# Mutating a minibinder against a Microbulbifer hydrolyticus protein

The starting design is an 81-residue minibinder with three helices, modelled against the regulator of ribonuclease activity B domain-containing protein from Microbulbifer hydrolyticus.

Target sequence: MKLVEELMQAAEADTDVLRSLDSNGDRFSVPRDVDFLIRATSRENAEIIAGFVNDFSYGAANTQESDGQWSVLIIVHMPVTQPVILSVSGFMLCIARLFGAEYDGWGCIAAGKT

Starting design: MRRFRLDPDDPEDEILIMVATVLMSLLILLGSEDPETRERAERQMRRAARYFAEKLGVDEEELIEASEKLYEYRIRRFRLR

Structure prediction before any mutation:
């Protein structure tokens, strides 16, 4: 699949998550912790990705392992307004592709007021 | 030296679109809260832009400009309902 097509499909999925948050009364402009998950190919791959994210202060990245599956959990304190979340989600997809890993999506707790 | 041209519909530009998206997302990700954080984000974005421009053999300023155009292209094609 071409990268542009993958980015557009991810943006559609991200927008669907936003629709769900909106139906639950979420206020997109309220910053919250947003979790991004990248599935890595190895411990070394995960550590390289986490190092890149941390070195450039793109979020707080930690490697984790479960049953031989290595991943990178990236936490960003951010709003989820559509322009911002589409850009950050696309960033995570591109980072995963650049380092030979797979982007596994994002999630957060709904932020209804503050 | 490659003439930098970013066309989201041209498959030959796929790597440049990837890098441009990363650079644009870096600015937004790092600068979302206050002026000092945004200044830090801009410095980090320029550091990344130099890194990728060198690796790709393209002009750093043109890569940044293309990132802005890709951002507008992506946002314009998606609407929240």
């Amino acid at each position: 699949m071409k990268l542009v097509e993958e980015l557009m499909q991810a943006a559609e999925a991200d927008t669907d998550v936003l629709r769900s948050l909106d139906s639950n009364g979420d206020r997109f402009s309220v910053p919250r912790d947003v979790d991004f998950l990248i599935r890595a190919t190895s411990r070394e791959n995960a550590e390289i990705i986490a190092g890149f994210v941390n070195d450039f202060s793109y979020g707080a990245a930690n490697t984790q392992e479960s049953d031989g599956q290595w991943s990178v959990l990236i936490i960003v304190h951010m709003p989820v307004t559509q322009p911002v979340i589409l850009s950050v989600s696309g960033f995570m997809l591109c980072i995963a592709r650049l380092f030979g890993a797979e982007y596994d999506g994002w999630g957060c707790i709904a932020a209804g007021k503050t | 030296m490659r003439r930098f041209r970013l066309d989201p519909d041209d498959p030959e530009d796929e790597i440049l679109i990837m890098v441009a998206t990363v650079l644009m997302s870096l600015l937004i990700l790092l600068g979302s809260e206050d002026p000092e954080t945004r200044e830090r984000a801009e410095r980090q974005m320029r550091r990344a832009a130099r890194y990728f421009a060198e690796k790709l053999g393209v002009d750093e300023e043109e890569l940044i400009e293309a990132s802005e155009k890709l951002y507008e292209y992506r946002i314009r094609r998606f609407r929240l309902r």

The binder's first helix lies along a largely hydrophobic target surface that includes Leu3, Tyr58, Phe91, Cys94 and Leu98. Its second helix meets the target's Phe52 and Phe56, and its third reaches the target's Met8 and Leu86.

All structures and binding outcomes here are computational estimates, and none has been measured. Each variant is compared with the parent sequence, the best design so far, which stays in place unless a variant improves on it. Mutations always refer to the binder.

## 1. M18W

Q: The binder's Met18, in the first helix, packs against the target's Leu3, Cys94, Arg97 and Leu98. What does M18W do?

A: Predicted affinity falls steeply, and no reliable bound pose emerges. A flexible methionine can thread between those neighbours, whereas the rigid indole of tryptophan probably cannot.

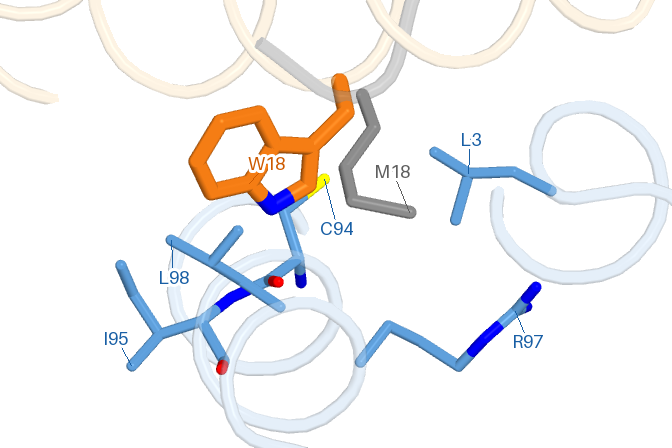
M18W beside target Leu3, Cys94, Arg97 and Leu98, with the old side chain gray, the new one orange and target residues blue. Only one of the repeated predictions is pictured each time, with dashes for its possible hydrogen bonds; the text counts only contacts that most of the models share.

## 2. Q44K/R47K

Q: In the binder's second helix, Gln44 grazes the target's Phe56 and Arg47 rests against it. How does Q44K/R47K fare?

A: Predicted binding is reduced, and the complex cannot be modelled with confidence. Lysine lacks the flat polar ends of glutamine and arginine, which may matter beside an aromatic ring, but either mutation could be responsible.

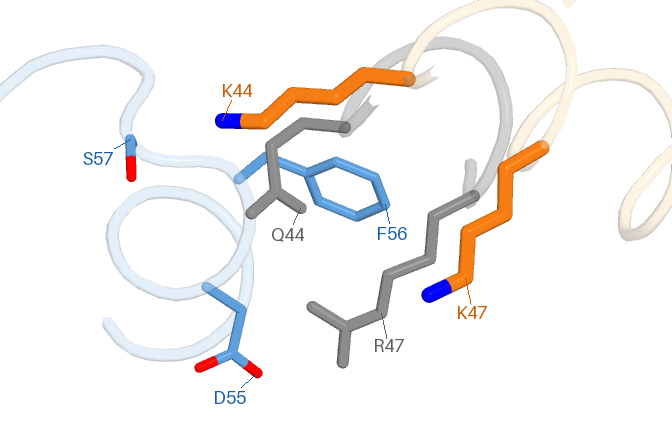
Q44K/R47K near target Asp55, Phe56 and Ser57.

## 3. F52L/L56F

Q: The binder's Phe52 touches the target's own Phe52 and Leu98, while binder Leu56, a turn further along the second helix, has no stable contact. What follows from F52L/L56F?

A: Predicted affinity falls, leaving no dependable pose. Removing the ring at binder position 52 may cost packing that a ring at 56 cannot replace.

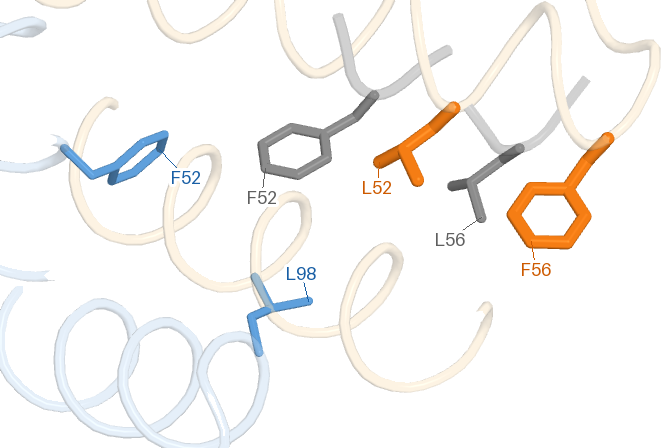
F52L/L56F laid onto the parent's pose, with target Phe52 and Leu98.

## 4. E14R/E33D

Q: Glu14, in the binder's first helix, packs on the target's Leu3 and forms a salt bridge with its Arg97. Binder Glu33 is a loop residue without a steady contact. What happens with E14R/E33D?

A: Predicted binding is greatly reduced, and the binder's placement becomes uncertain. The charge reversal is the likelier cause, since it sets one arginine against another, though it is not tested alone.

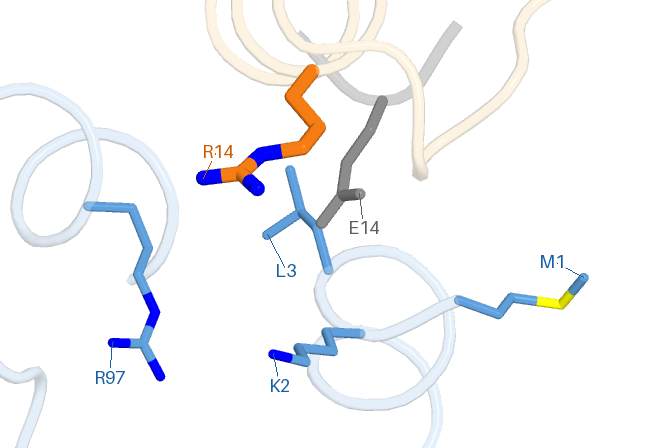
E14R near target Lys2, Leu3 and Arg97.

## 5. Q44K/F52L

Q: Binder Gln44 brushes the target's Phe56, and binder Phe52 sits against the target's Phe52 and Leu98. What if both change, in Q44K/F52L?

A: There is a large fall in predicted affinity, with no trustworthy pose. Each mutation has now appeared in two weaker-ranked variants, but never alone, so their shares remain unresolved.

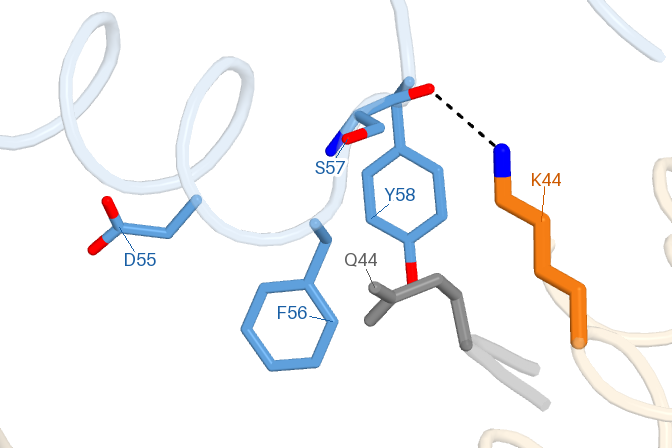
Q44K near target Asp55, Phe56, Ser57 and Tyr58.

## 6. E14W/A48Y

Q: Binder Glu14 pairs with the target's Arg97, and Ala48, in the binder's second helix, touches the target's Phe56. How do the two aromatics of E14W/A48Y do?

A: Predicted affinity drops sharply, and no convincing complex forms in the model. Tryptophan cannot keep the salt bridge, and tyrosine may sit poorly against target Phe56. Either could account for the loss.

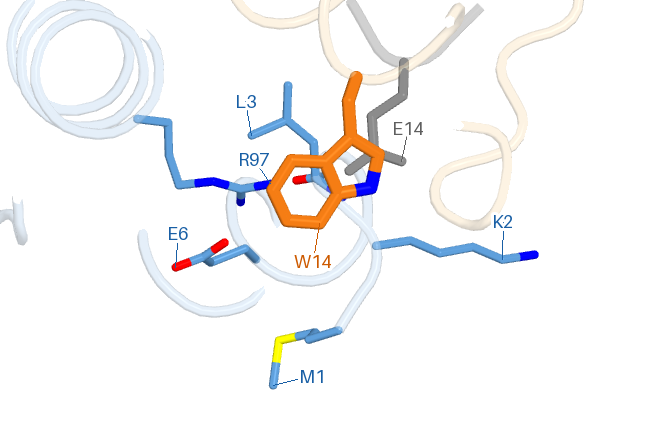
E14W laid onto the parent's pose, near target Lys2, Leu3, Glu6 and Arg97.

## 7. L30F/R74N

Q: Leu30, in the binder's first helix, lightly touches the target's Phe56, Ser57 and Tyr58. Arg74, in its third, hydrogen-bonds to the backbone of target Leu86. What comes of L30F/R74N?

A: Predicted binding is reduced. Neither new residue holds a steady contact, and the binder shifts, bringing its Tyr51 against the target's Phe52 and Phe56. Asparagine may be too short to reach the backbone, though the new ring could also be responsible.

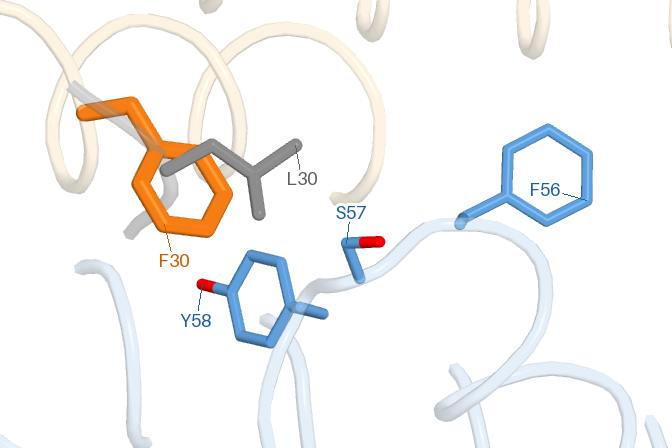
L30F beside target Phe56, Ser57 and Tyr58.

## 8. R74E/F78Y

Q: Along the binder's third helix, Arg74 bonds to the backbone of target Leu86, and Phe78 packs on the target's Met8, Ala11 and Glu12. What is the effect of R74E/F78Y?

A: Predicted affinity falls a long way, and the pose is unresolved. Glutamate cannot donate arginine's hydrogen bond, and tyrosine adds a hydroxyl that may be hard to accommodate. The two effects cannot be separated.

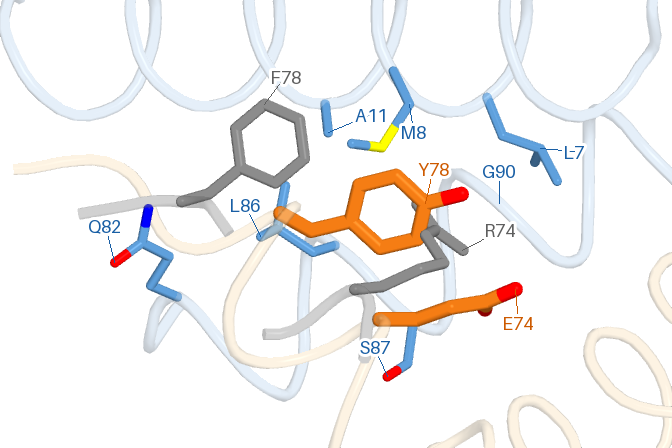
R74E/F78Y laid onto the parent's pose, near target Met8, Ala11, Leu86 and Ser87.

## 9. S32G/S67A

Q: Binder Ser32 lies in the loop after the first helix and Ser67 in the third helix, and neither steadily touches the target. What does S32G/S67A do?

A: Predicted affinity rises substantially, and this variant becomes the parent sequence. The new residues make no steady contact either, but binder Ser25 gains a hydrogen bond to target Ser87, and binder Tyr51 packs on target Phe52. The effect is presumably indirect: glycine eases tight turns and alanine favors helices, so either might settle the fold.

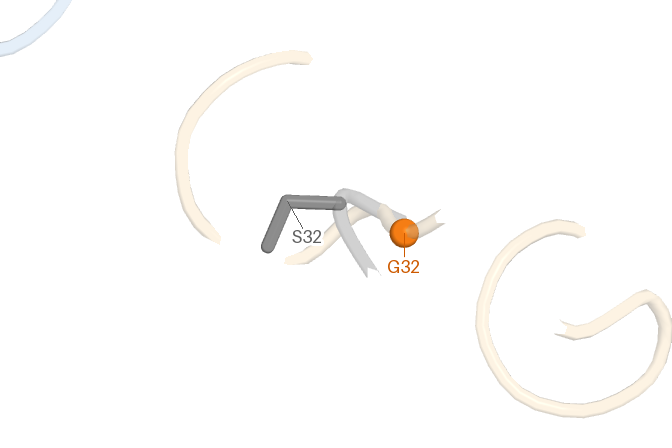
S32G with the old binder laid onto the new pose, and no target residue near enough to draw.

## 10. R47H/L80I

Q: In the new parent sequence, binder Arg47 packs on target Phe56 and hydrogen-bonds to the backbone of target Asp55. Leu80, in the binder's tail, touches target Gln82. How does R47H/L80I compare?

A: Predicted binding is much reduced, without a credible pose. Histidine probably lacks the reach for that backbone bond, although isoleucine's branching may also contribute.

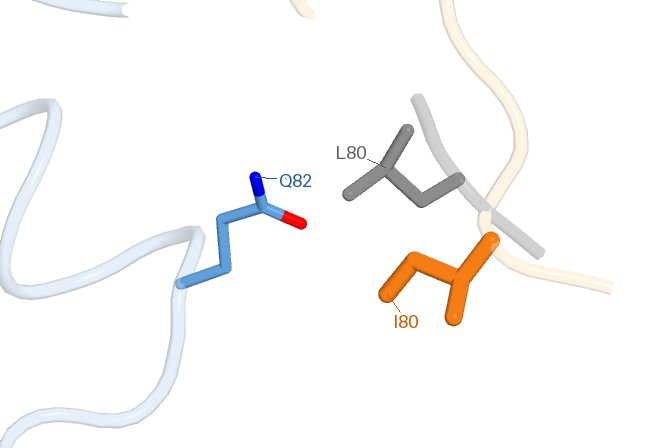
L80I laid onto the parent's pose, beside target Gln82.

## 11. I15V/T21L

Q: In the binder's first helix, Ile15 just reaches target Leu98, while Thr21 packs on the target's Gly90 and Cys94. What results from I15V/T21L?

A: Predicted affinity falls heavily, and the model finds no secure placement. Target Gly90 has no side chain, which lets the helices approach closely, so leucine may wedge them apart. A cost from the valine cannot be excluded.

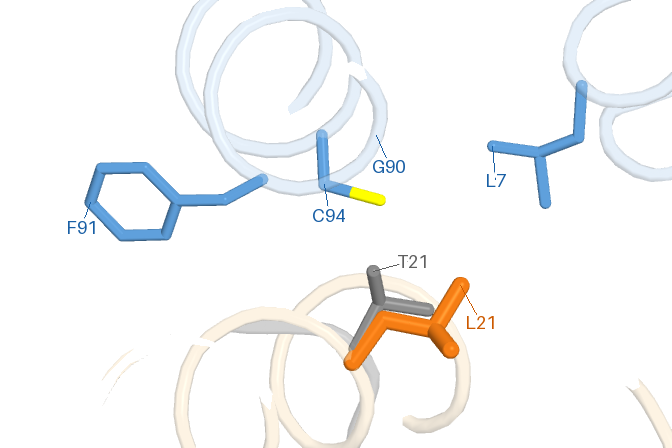
T21L near target Leu7, Gly90, Phe91 and Cys94.

## 12. L30Y/A48D

Q: Binder Leu30 skims the target's Phe56, Ser57 and Tyr58, and binder Ala48 packs on that same Phe56. Where does L30Y/A48D lead?

A: It leads to a large drop in predicted affinity. The tyrosine only grazes target Ser57 and Tyr58, and the aspartate has no steady contact. The pose shifts, gaining contacts with the target's Val4 and Val84 while binder Val19 and Val22 lose target Leu98 and Ile95, respectively. A carboxylate facing an aromatic ring is a plausible cause, though not an isolated one.

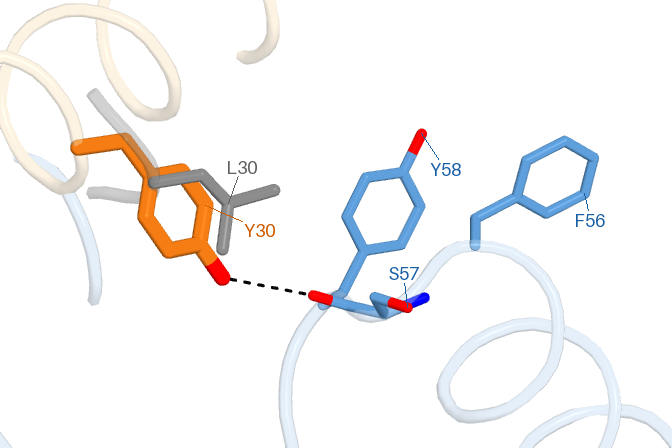
L30Y beside target Phe56, Ser57 and Tyr58.

## 13. R47K

Q: Binder Arg47 touches target Phe56 and bonds to the backbone of target Asp55. What does R47K, which keeps the charge, do alone?

A: Predicted binding is reduced. Lysine still packs on the ring but loses the hydrogen bond, and new tail contacts with target Gln82 do not compensate. Arginine's reach and guanidinium group seem to matter beyond its charge, which also fits the earlier lysine and histidine variants.

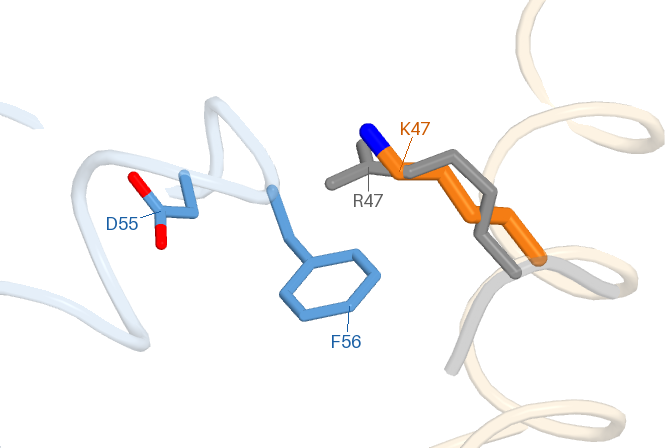
R47K beside target Asp55 and Phe56.

## 14. P8Y/A48L

Q: Pro8, in a binder loop before the first helix, packs on target Val4, and binder Ala48 on target Phe56. How does P8Y/A48L turn out?

A: Predicted binding is essentially unchanged, and the parent sequence stays. Tyrosine keeps the Val4 contact, while leucine only brushes Phe56. The first helix gains packing on the target's Val4, Ser87 and Val84 but loses some on Ile95 and Leu98, along with a hydrogen bond to the Leu3 backbone. These changes may cancel, and size alone evidently does not disqualify a residue at binder position 48.

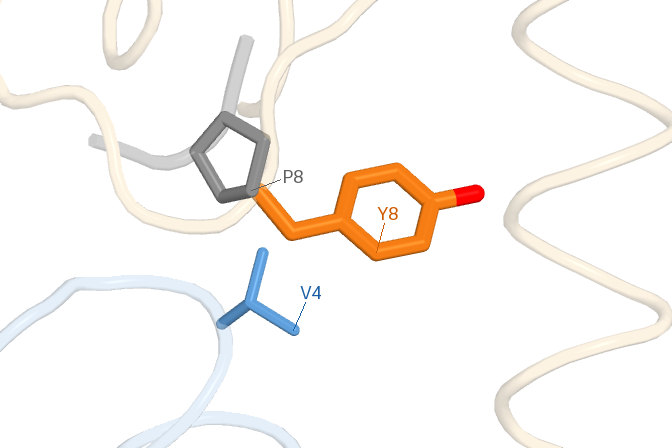
P8Y beside target Val4.

## 15. I15L/V22P

Q: Binder Ile15 makes slight contact with target Leu98, and Val22, midway along the first helix, packs on the target's Phe52, Phe91 and Ile95. What about I15L/V22P?

A: Predicted affinity plunges, and no reliable pose remains. Proline lacks the backbone NH needed within a helix, so a kink at the centre of the interface is the likely cause, though the leucine is not tested separately.

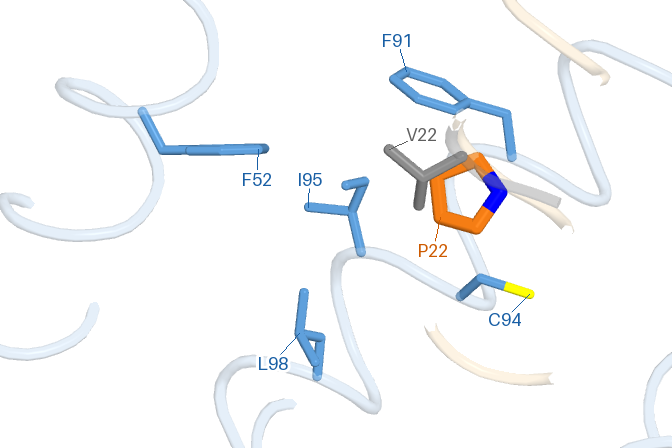
V22P among target Phe52, Phe91, Cys94, Ile95 and Leu98.

## 16. L30G

Q: Binder Leu30 has only glancing contact with the target's Phe56, Ser57 and Tyr58. What happens when L30G removes its side chain?

A: Predicted affinity falls. Glycine makes no steady contact, binder Leu29 loses target Val88, and binder Gln44 loses a hydrogen bond to the backbone of target Phe56. Leucine may brace its neighbours and the helix end. The variants with rings here also rank lower, so fit probably counts for more than bulk.

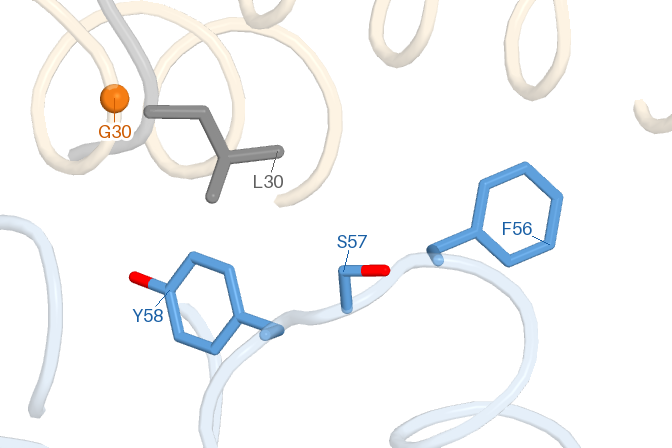
L30G beside target Phe56, Ser57 and Tyr58.

## 17. L56F/R81N

Q: Binder Leu56 has no lasting target contact, and the binder's last residue, Arg81, grazes target Pro83. What does L56F/R81N bring?

A: Predicted binding is improved, making this variant the parent sequence. The new phenylalanine reaches target Leu98, while the asparagine has no steady contact. Binder Tyr51 gains target Phe99 and binder Val22 gains target Cys94, although binder Ser25 and Gln44 each lose a hydrogen bond. The wider hydrophobic patch may explain the gain, but neither mutation is isolated. The result also suggests that F52L was the liability in F52L/L56F, albeit on a different parent.

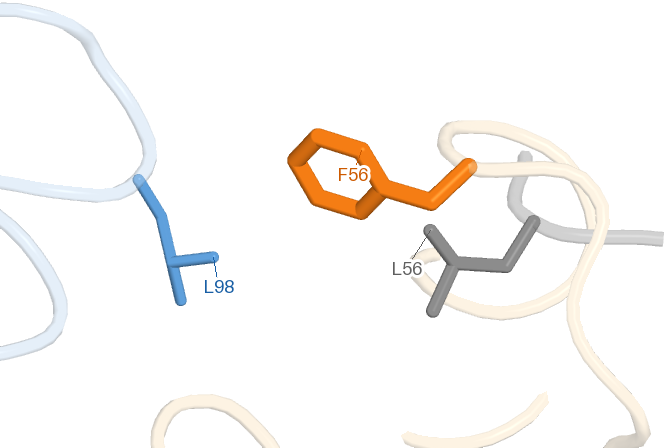
L56F beside target Leu98.

## 18. L26M

Q: Leu26, in the binder's first helix, packs on the target's Tyr58 and Phe91. How does L26M fare?

A: Predicted affinity rises, and the mutation is carried forward. Methionine keeps both contacts and adds target Phe56, probably because its long, unbranched side chain can slip among the three rings. Binder Leu30 now packs on target Tyr58, binder Ser25 bonds to that tyrosine through its side chain instead of its backbone, and binder Gln44 regains its bond to the target's Phe56 backbone.

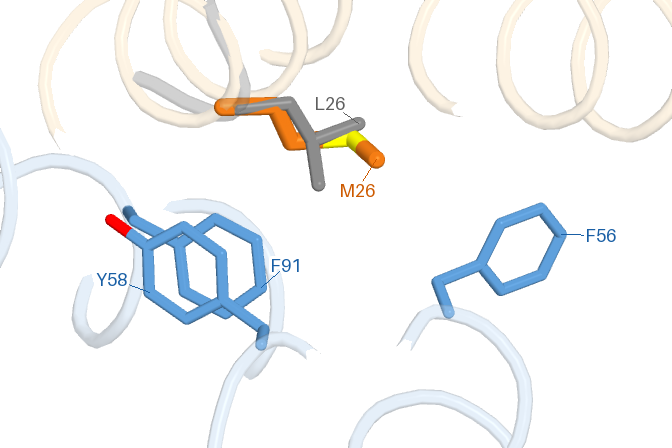
L26M among target Phe56, Tyr58 and Phe91.

## The resulting design

The best design overall carries L26M/S32G/L56F/S67A/R81N. Its predicted binding is greatly improved over the start, and its interface is modelled with confidence.

Final sequence: MRRFRLDPDDPEDEILIMVATVLMSMLILLGGEDPETRERAERQMRRAARYFAEKFGVDEEELIEAAEKLYEYRIRRFRLN

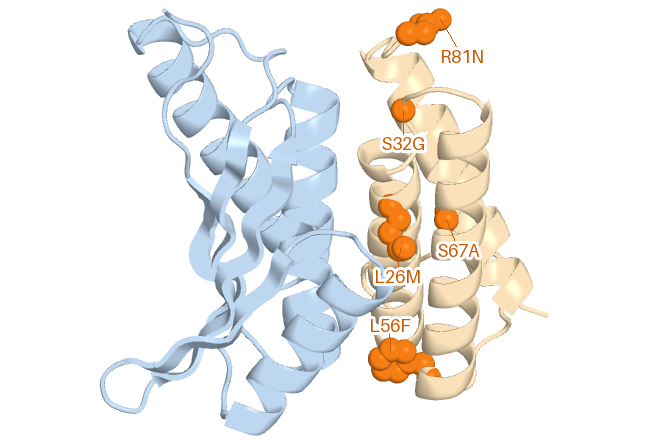
The whole final complex, with the target pale blue, the binder pale orange and the side chains that differ from the start as orange spheres.

## What this target wants

The predictions favor a continuous first helix with closely fitted side chains. Binder Met18 and Val22 cover the target's surface around Cys94, compact Thr21 faces target Gly90, and Ile28 and Leu29 cover the target's Val84 and Val88. Flexible methionine suits binder position 26 among the target's aromatic rings, with leucine nearby at 30. On the second helix, binder Tyr51, Phe52 and Phe56 together supply aromatic packing for the target's Phe52, Leu98 and Phe99.

Around that core, the models favor an acid at binder position 14 opposite target Arg97, arginine at 47 beside target Phe56, and the long hydrogen-bond donor Arg74 near target Ser87. Away from the interface, binder Gly32 and Ala67 are favored as a pair.

The clearest things to avoid, each tested alone, are tryptophan at binder position 18, glycine at 30 and lysine at 47. Paired mutations argue more tentatively against losing the acid at 14, enlarging 21, placing proline at 22, putting an acid at 48 or removing the ring at 52.